# Minibinder design against a Tepidimonas heavy-metal resistance protein

The target is a heavy-metal resistance protein from Tepidimonas, possibly a single domain of it. Nothing here is measured: structures and binding outcomes are all model predictions.

Target sequence: MTMPTTHDRRLHWRKTMLALALSAGLAPVWAQGMPPRGMPHGPGPMAAAMAPDDARAERMVEHMARELDLQPAQRDQLRALAQAASQDLRALRDEGRTLREERHRLMAAPQLDEAALEALRQRELAHHDKLTARMQRFMIDTAKVLTPEQRQRWAERMQRRGDGPRPHHHRDEHAHPPRR

Starting design: SSSDLLRSFIRFFVSILLGGGDNSPEEKEEVIPFLTRFFSFWLSVLNDDDDDDNEEEIESEVKEIADD

Predicted structure:
């Protein structure tokens, strides 16, 4: 796919800010959790470790390993990162679903408790902050497993939009994540 | 495709955030824009460009994966 130009960037940023009806006023809808359906999987029997999180992490790692010619140690590192991220992100999803349920309950009450709704709004903002931070940490940790050469190949594939081959002009010393 | 790595992250996050239950239209309405903004911002920083067409392309990919 082609990379678009930079025009309209400020309009999109403002539109995103203005259309962010999901920021604090809405409960995260991804909070619909399943009942606790996990197999007993404590330190005892090791037979219950085939969760869907492991399957998703394995697919991601296999795809990246194929695209970047990862070494076995890198694959093992990425698998561990993806498994941990999958677990943490599921917990954050479940927390968000709990916040949505609380919002529904407060809005259905015979009287609206404004103090509780304001506290809930602040918890929803904090949850959003935690969720985006965890997602970014996983992406950054993934990039750190790669060699500079692999990161350059990754960046080139993300930037290709029919321009043809071109040198990556600030991948190493200037590909510093703009940590902002 | 040259964006397969980006799709890998998108697929990973979608499968978690929309997994484990019904993917109601309400849930997709929150998750799809959220992921679109997250990746649009992240990619604009990486490219040292600020491309709004980038956001539309990302939104299309997120919707495609979420509908699968």

The 68-residue binder engages the target through its first two helices. On helix 1, L5, F9, F12, F13 and I16 lie against a largely nonpolar target surface that includes M60, M64, L89, M135, F138, M139 and W154. On helix 2, F34, F38, W42 and L43 cover the target from H128 to M139 and at M158, while the binder's E27 forms a salt bridge with target R97. Mutations always refer to the binder.

## 1. L5W/F9I/F13Y

In the L5W/F9I/F13Y variant, predicted binding is far weaker than in the starting design. Within helix 1, W5 gives up target M64, E67 and L68, and the smaller I9 no longer reaches target F138, T142 or W154. Y13 keeps its neighbors and adds a hydrogen bond to the target's M135 backbone. Lost nonpolar packing is a plausible cause, though no mutation is isolated.

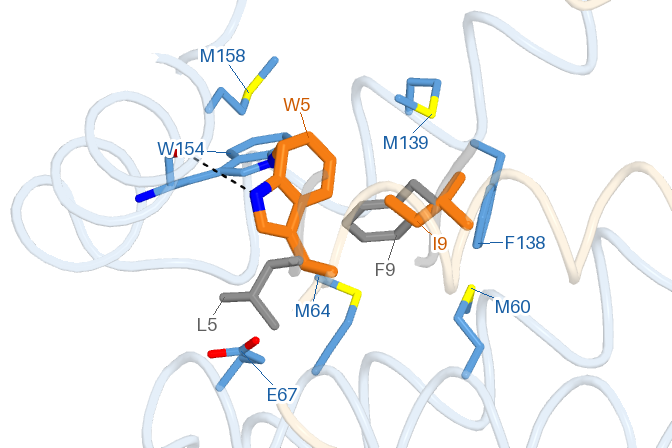
L5W and F9I near target M60, M64, M139 and W154, with old side chains gray, new ones orange and target residues blue. The close-ups each come from a single predicted structure, whose polar contacts are dashed; a bond that most other predictions lack is treated as absent in the text.

## 2. D4T/G21Q/E57K

For D4T/G21Q/E57K, we'd expect binding on par with the running best's. T4 trades target H63 for R157 and removes a negative charge near target E67, without evident benefit. Binder positions 21 and 57 make no lasting target contact before or after.

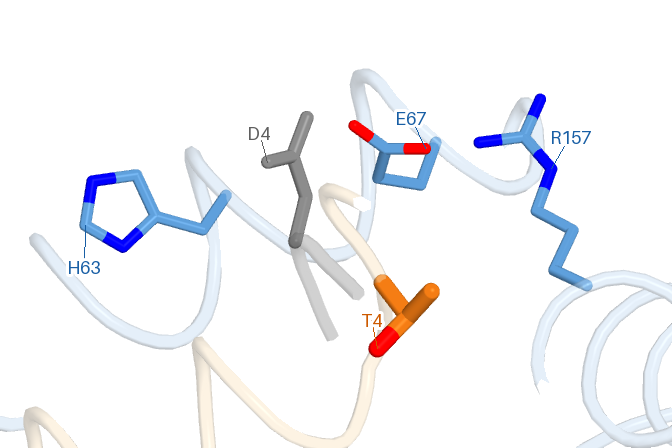
D4T with target H63, E67 and R157.

## 3. L5T/F9G/L43I

In our computational screen, L5T/F9G/L43I is predicted to weaken binding greatly. Glycine at 9 loses all the phenylalanine's contacts and may also destabilize helix 1. T5 hydrogen-bonds to target E67 but leaves M64, L68 and W154, while I43 retains target M158. The helix 1 losses look like the main cost.

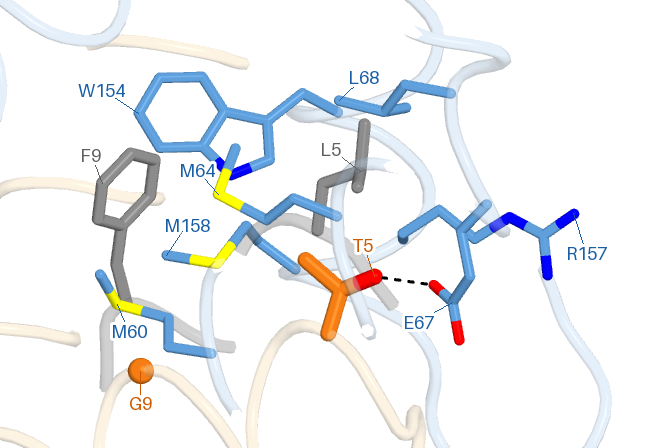
L5T and F9G with target M60, M64, E67 and W154.

## 4. N23A/D51Y

The computed annotation for N23A/D51Y is affinity-enhancing. Neither loop position had a stable target contact, and afterward A23 only grazes target R97. The binder resettles, bringing its L5 against target H63 and its D4 away from target E67, but the contacts offer no clear explanation. Both mutations are carried forward.

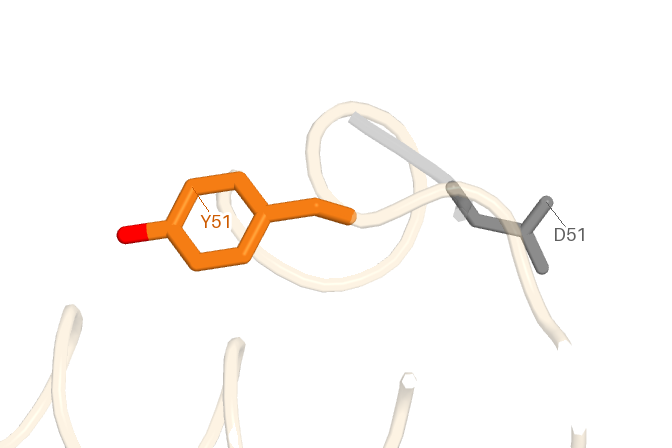
D51Y, with the old binder overlaid on the new pose and no target residue near enough to draw.

## 5. E26D/L43V

For binding to the target, E26D/L43V is predicted to be inconsequential. On helix 2, D26 remains on the fringe of target R100, and V43 only brushes the target M158 that leucine rested against. Position 43 seems to tolerate a smaller nonpolar group.

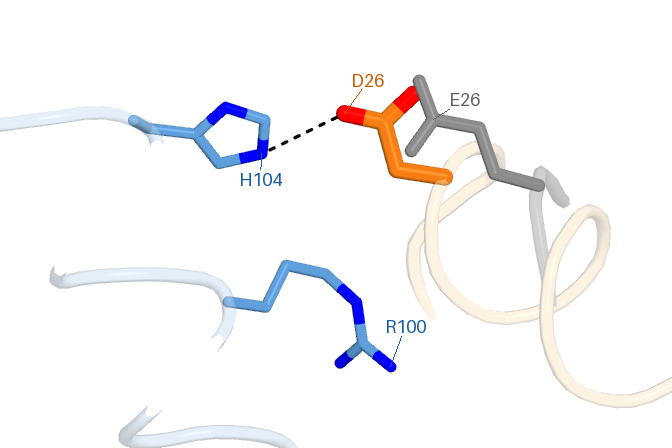
E26D with target R100 and H104.

## 6. L5F/W42F

L5F/W42F is worth a look, because it doesn't move predicted binding. F5 extends to target E67, L68 and W154, while F42 keeps target M139 and W154 and exchanges I140 for M158. The wider reach at position 5 brings no net gain in this pairing.

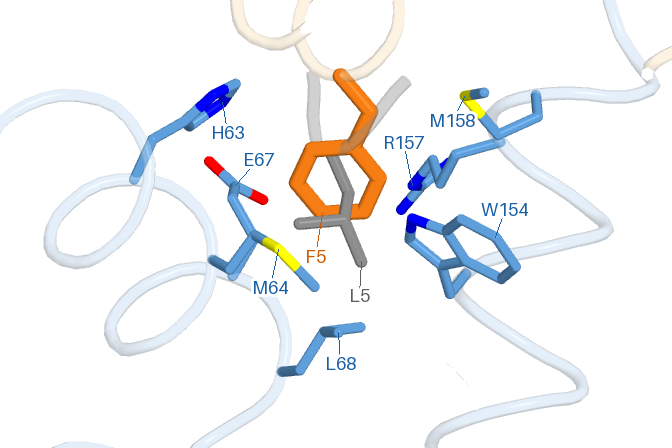
L5F with target H63, M64, L68 and W154.

## 7. S3Y/F34L/Y51D

In the S3Y/F34L/Y51D variant, the modelled bond with the target is stronger than in the running best. Near the binder's N-terminus, Y3 lies against target Q159 and R160, which serine hardly reached. L34 preserves phenylalanine's contacts with target H128, L131, T132 and M135, and D51 restores the original residue away from the interface. The tyrosine's added surface may help, but it is not tested alone. This candidate becomes the running best.

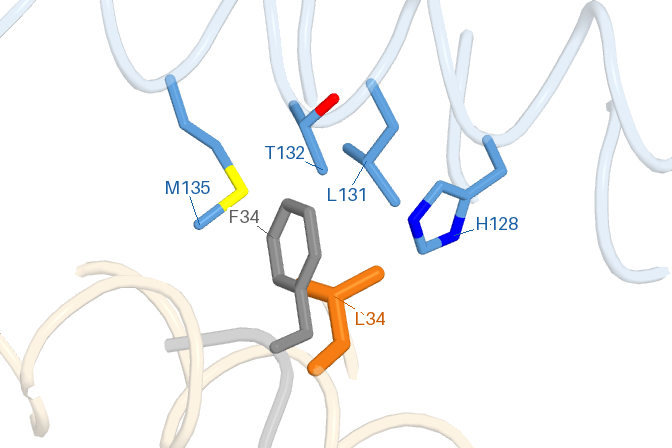
F34L with target H128, L131, T132 and M135.

## 8. F9H/A23R/W42F

For F9H/A23R/W42F, we'd expect binding to match the running best's. H9 loses target F138 but keeps M60, M64, M139 and M158, and hydrogen-bonds to W154. A flat ring may be what this site needs, even a polar one. R23 stays marginal to target R97, and F42 again swaps target I140 for M158.

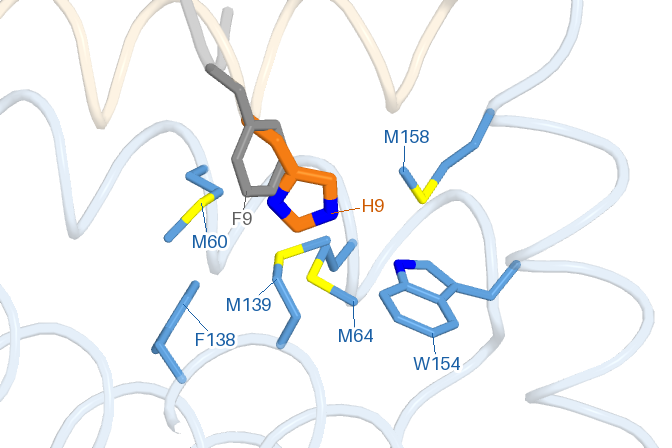
F9H with target M60, F138, M139 and W154.

## 9. L34I/N47L/D49A

Our screen predicts that L34I/N47L/D49A leaves binding unchanged. I34 lets go of target T132 and M135. L47 replaces a hydrogen bond to target Q159 with nonpolar contact at A155 and M158, and the loop residue A49 now meets target Q159. These gains and losses may cancel.

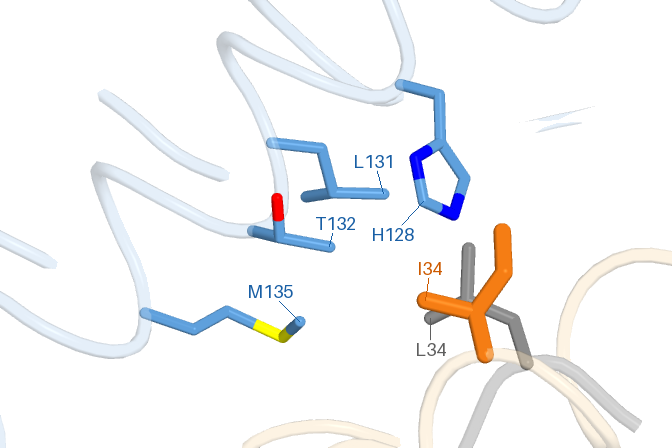
L34I with target H128, L131, T132 and M135.

## 10. L43E/N47L

The predicted annotation for L43E/N47L is affinity-reducing. E43 leaves target M158 for Q159, and L47 stays by Q159 without the hydrogen bond. The binder's L5 also loses target M158. Since N47L was part of a neutral candidate, the likelier cause is a carboxylate where a nonpolar side chain covered methionine.

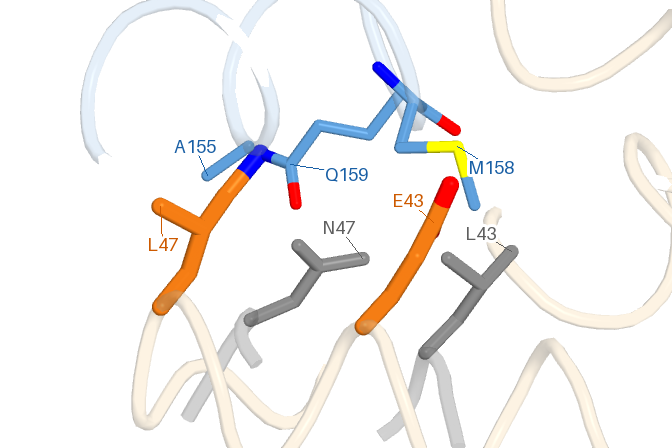
L43E and N47L with target A155, M158 and Q159.

## 11. S1D/D4L/L6D

For binding to the target, S1D/D4L/L6D is predicted to be very harmful. D6 puts a charge against target M158 in place of leucine. D1 drifts from target R161 toward the acidic E67, L4 makes no lasting contact, and the binder's S8 loses its hydrogen bond to target H63. Acid beside M158 is again a suspect, though the mutations cannot be separated.

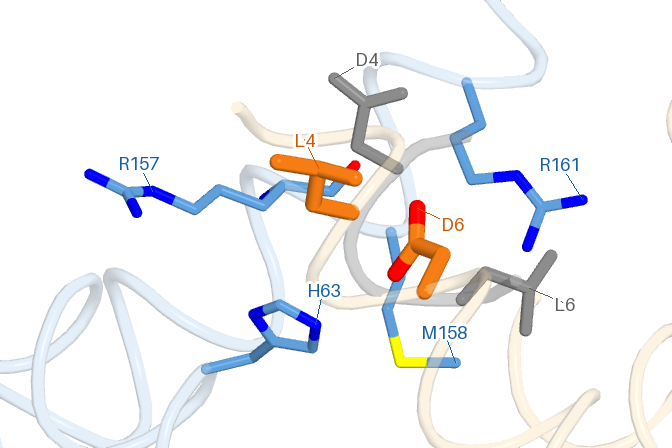
L6D and D4L with target H63, R157, M158 and R161.

## 12. L5M/F41R/D48G

L5M/F41R/D48G merits a look, because it improves predicted binding. The flexible M5 keeps leucine's partners and adds target E67 and W154. On helix 2, R41 hydrogen-bonds to target Q136 where phenylalanine had no stable contact, while G48 stays clear of the target. As the binder repositions, its E26 gains a salt bridge with target R103. No mutation can take sole credit, and all three are carried forward.

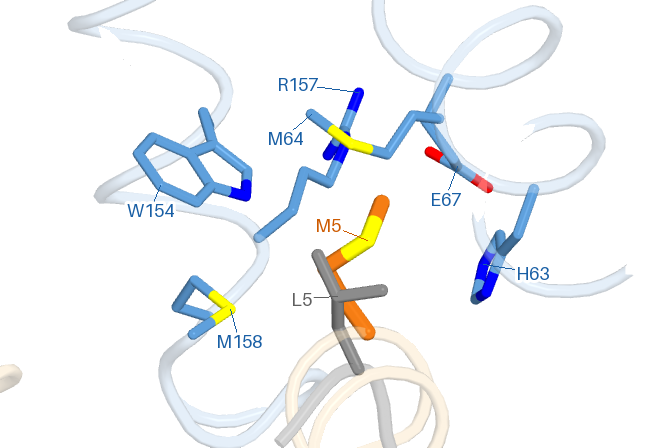
L5M with target H63, M64, E67 and W154.

## 13. W42F/N47L

In the W42F/N47L variant, the computed bond with the target is as strong as in the running best. F42 still covers target M139 and W154, and L47 trades the hydrogen bond with target Q159 for A155 and M158. Neither tryptophan's bulk nor that hydrogen bond appears essential.

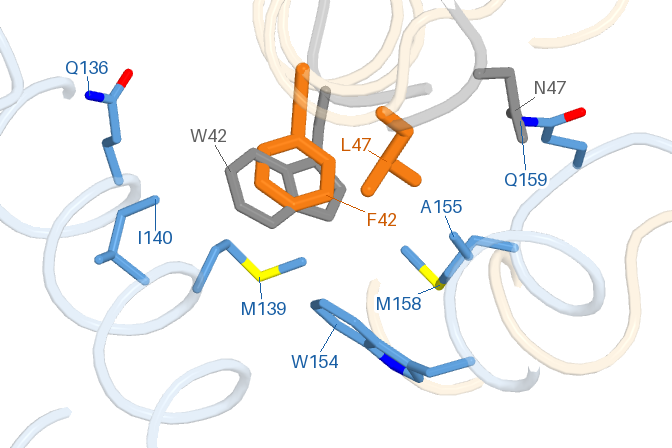
W42F and N47L with target M139, W154, A155, M158 and Q159.

## 14. S2D/D4E/W42F

For S2D/D4E/W42F, we'd expect binding level with the running best's. D2 keeps the backbone-to-backbone hydrogen bond with target R161 but loses serine's side-chain bond. E4 gives up the salt bridge to that arginine, and F42 behaves as before. These polar links to a target loop seem to add little.

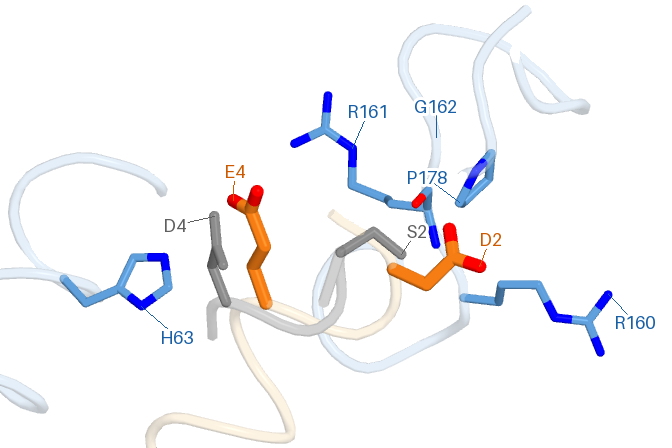
S2D and D4E with target H63, R160 and R161.

## 15. F9V/D22Y/R41D

In our screen, F9V/D22Y/R41D is predicted to weaken binding. V9 retains only target M139 from the pocket phenylalanine filled. D41 loses the hydrogen bond to target Q136, and the loop residue Y22 merely skims target R97. Either loss could matter, and the result fits the earlier ringless substitutions at position 9.

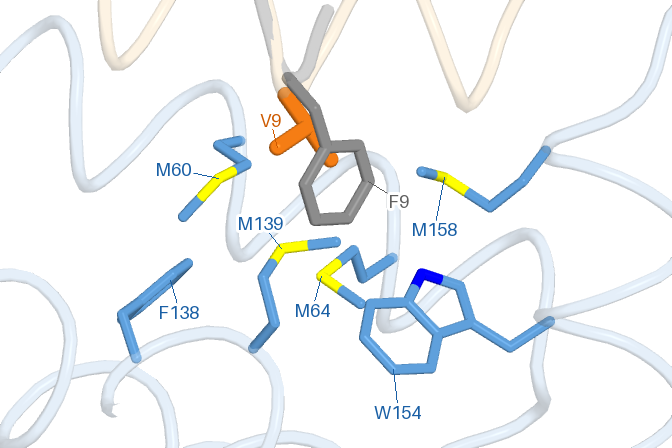
F9V with target M60, M64, F138, M139 and W154.

## 16. M5L/W42F/N47L

The computed annotation for M5L/W42F/N47L is affinity-neutral. L5 withdraws from target E67 and W154 but adds a backbone hydrogen bond with R157. F42 holds target M139 and W154, and L47 sits by A155 and Q159. W42F/N47L alone was also neutral, so leucine and methionine look interchangeable here, and candidate 12's gain more likely came from F41R or D48G.

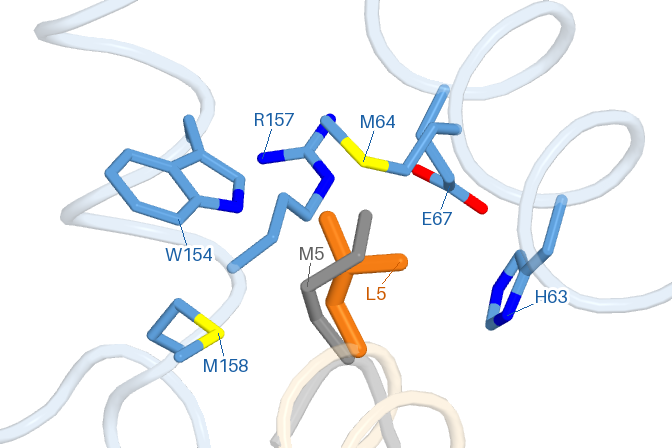
M5L with target M64, E67, W154 and R157.

## 17. V14A/N47L

For binding to the target, V14A/N47L is predicted to be harmful. Position 14 on helix 1 has no stable target contact either way, and L47 again drops the hydrogen bond to target Q159. The binder moves, its S2 and Y3 losing contacts along target Q159 to R161. Because N47L is often tolerated, V14A is the likelier cause, perhaps by loosening the binder's own packing.

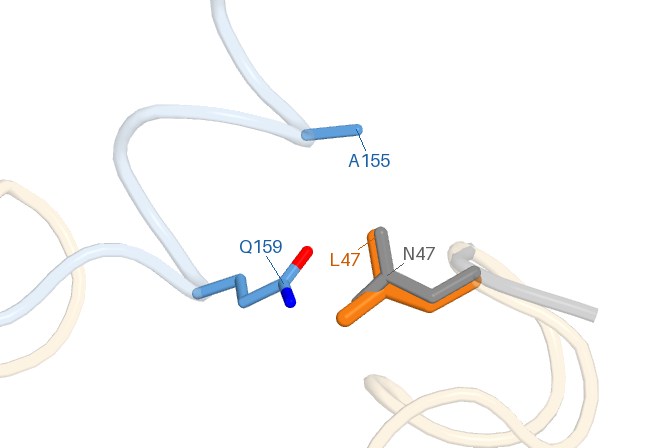
N47L with target A155 and Q159, the old binder overlaid on the new pose.

## The best design and what the target wants

Candidate 12 is the best overall, carrying S3Y/L5M/N23A/F34L/F41R/D48G relative to the start. Its predicted binding is far stronger than the starting design's, and its interface is modelled with confidence.

Final design: SSYDMLRSFIRFFVSILLGGGDASPEEKEEVIPLLTRFFSRWLSVLNGDDDDDNEEEIESEVKEIADD

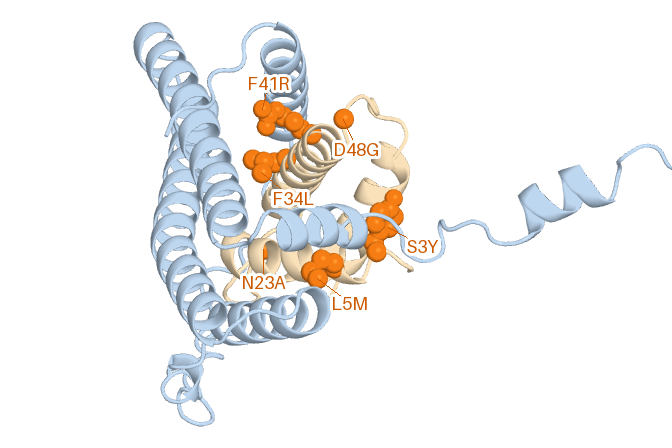
The whole final complex, with the target pale blue, the binder pale orange and side chains that differ from the start as orange spheres.

The predictions favor a nonpolar helix 1 face against the target's methionine-rich surface. Binder position 9 appears to want a ring, phenylalanine or histidine, and position 5 accepts leucine, methionine or phenylalanine. F12, F13 and I16 extend this face, though none is tested alone. On helix 2, L34, F38 and an aromatic at 42 cover target L131, M135, M139 and W154, while nonpolar residues at binder positions 6 and 43 suit target M158.

Around this core, the favored design places Y3 against target Q159 and R160, R41 at target Q136, and E26, E27 and E30 opposite the target's R97, R100 and R103. Binder position 47 appears permissive.

The predictions argue against small or branched aliphatic residues at 9, acids at 6 or 43, and trimming V14 even though it lies off the interface. Each of these warnings is inferred from mutations made in combination.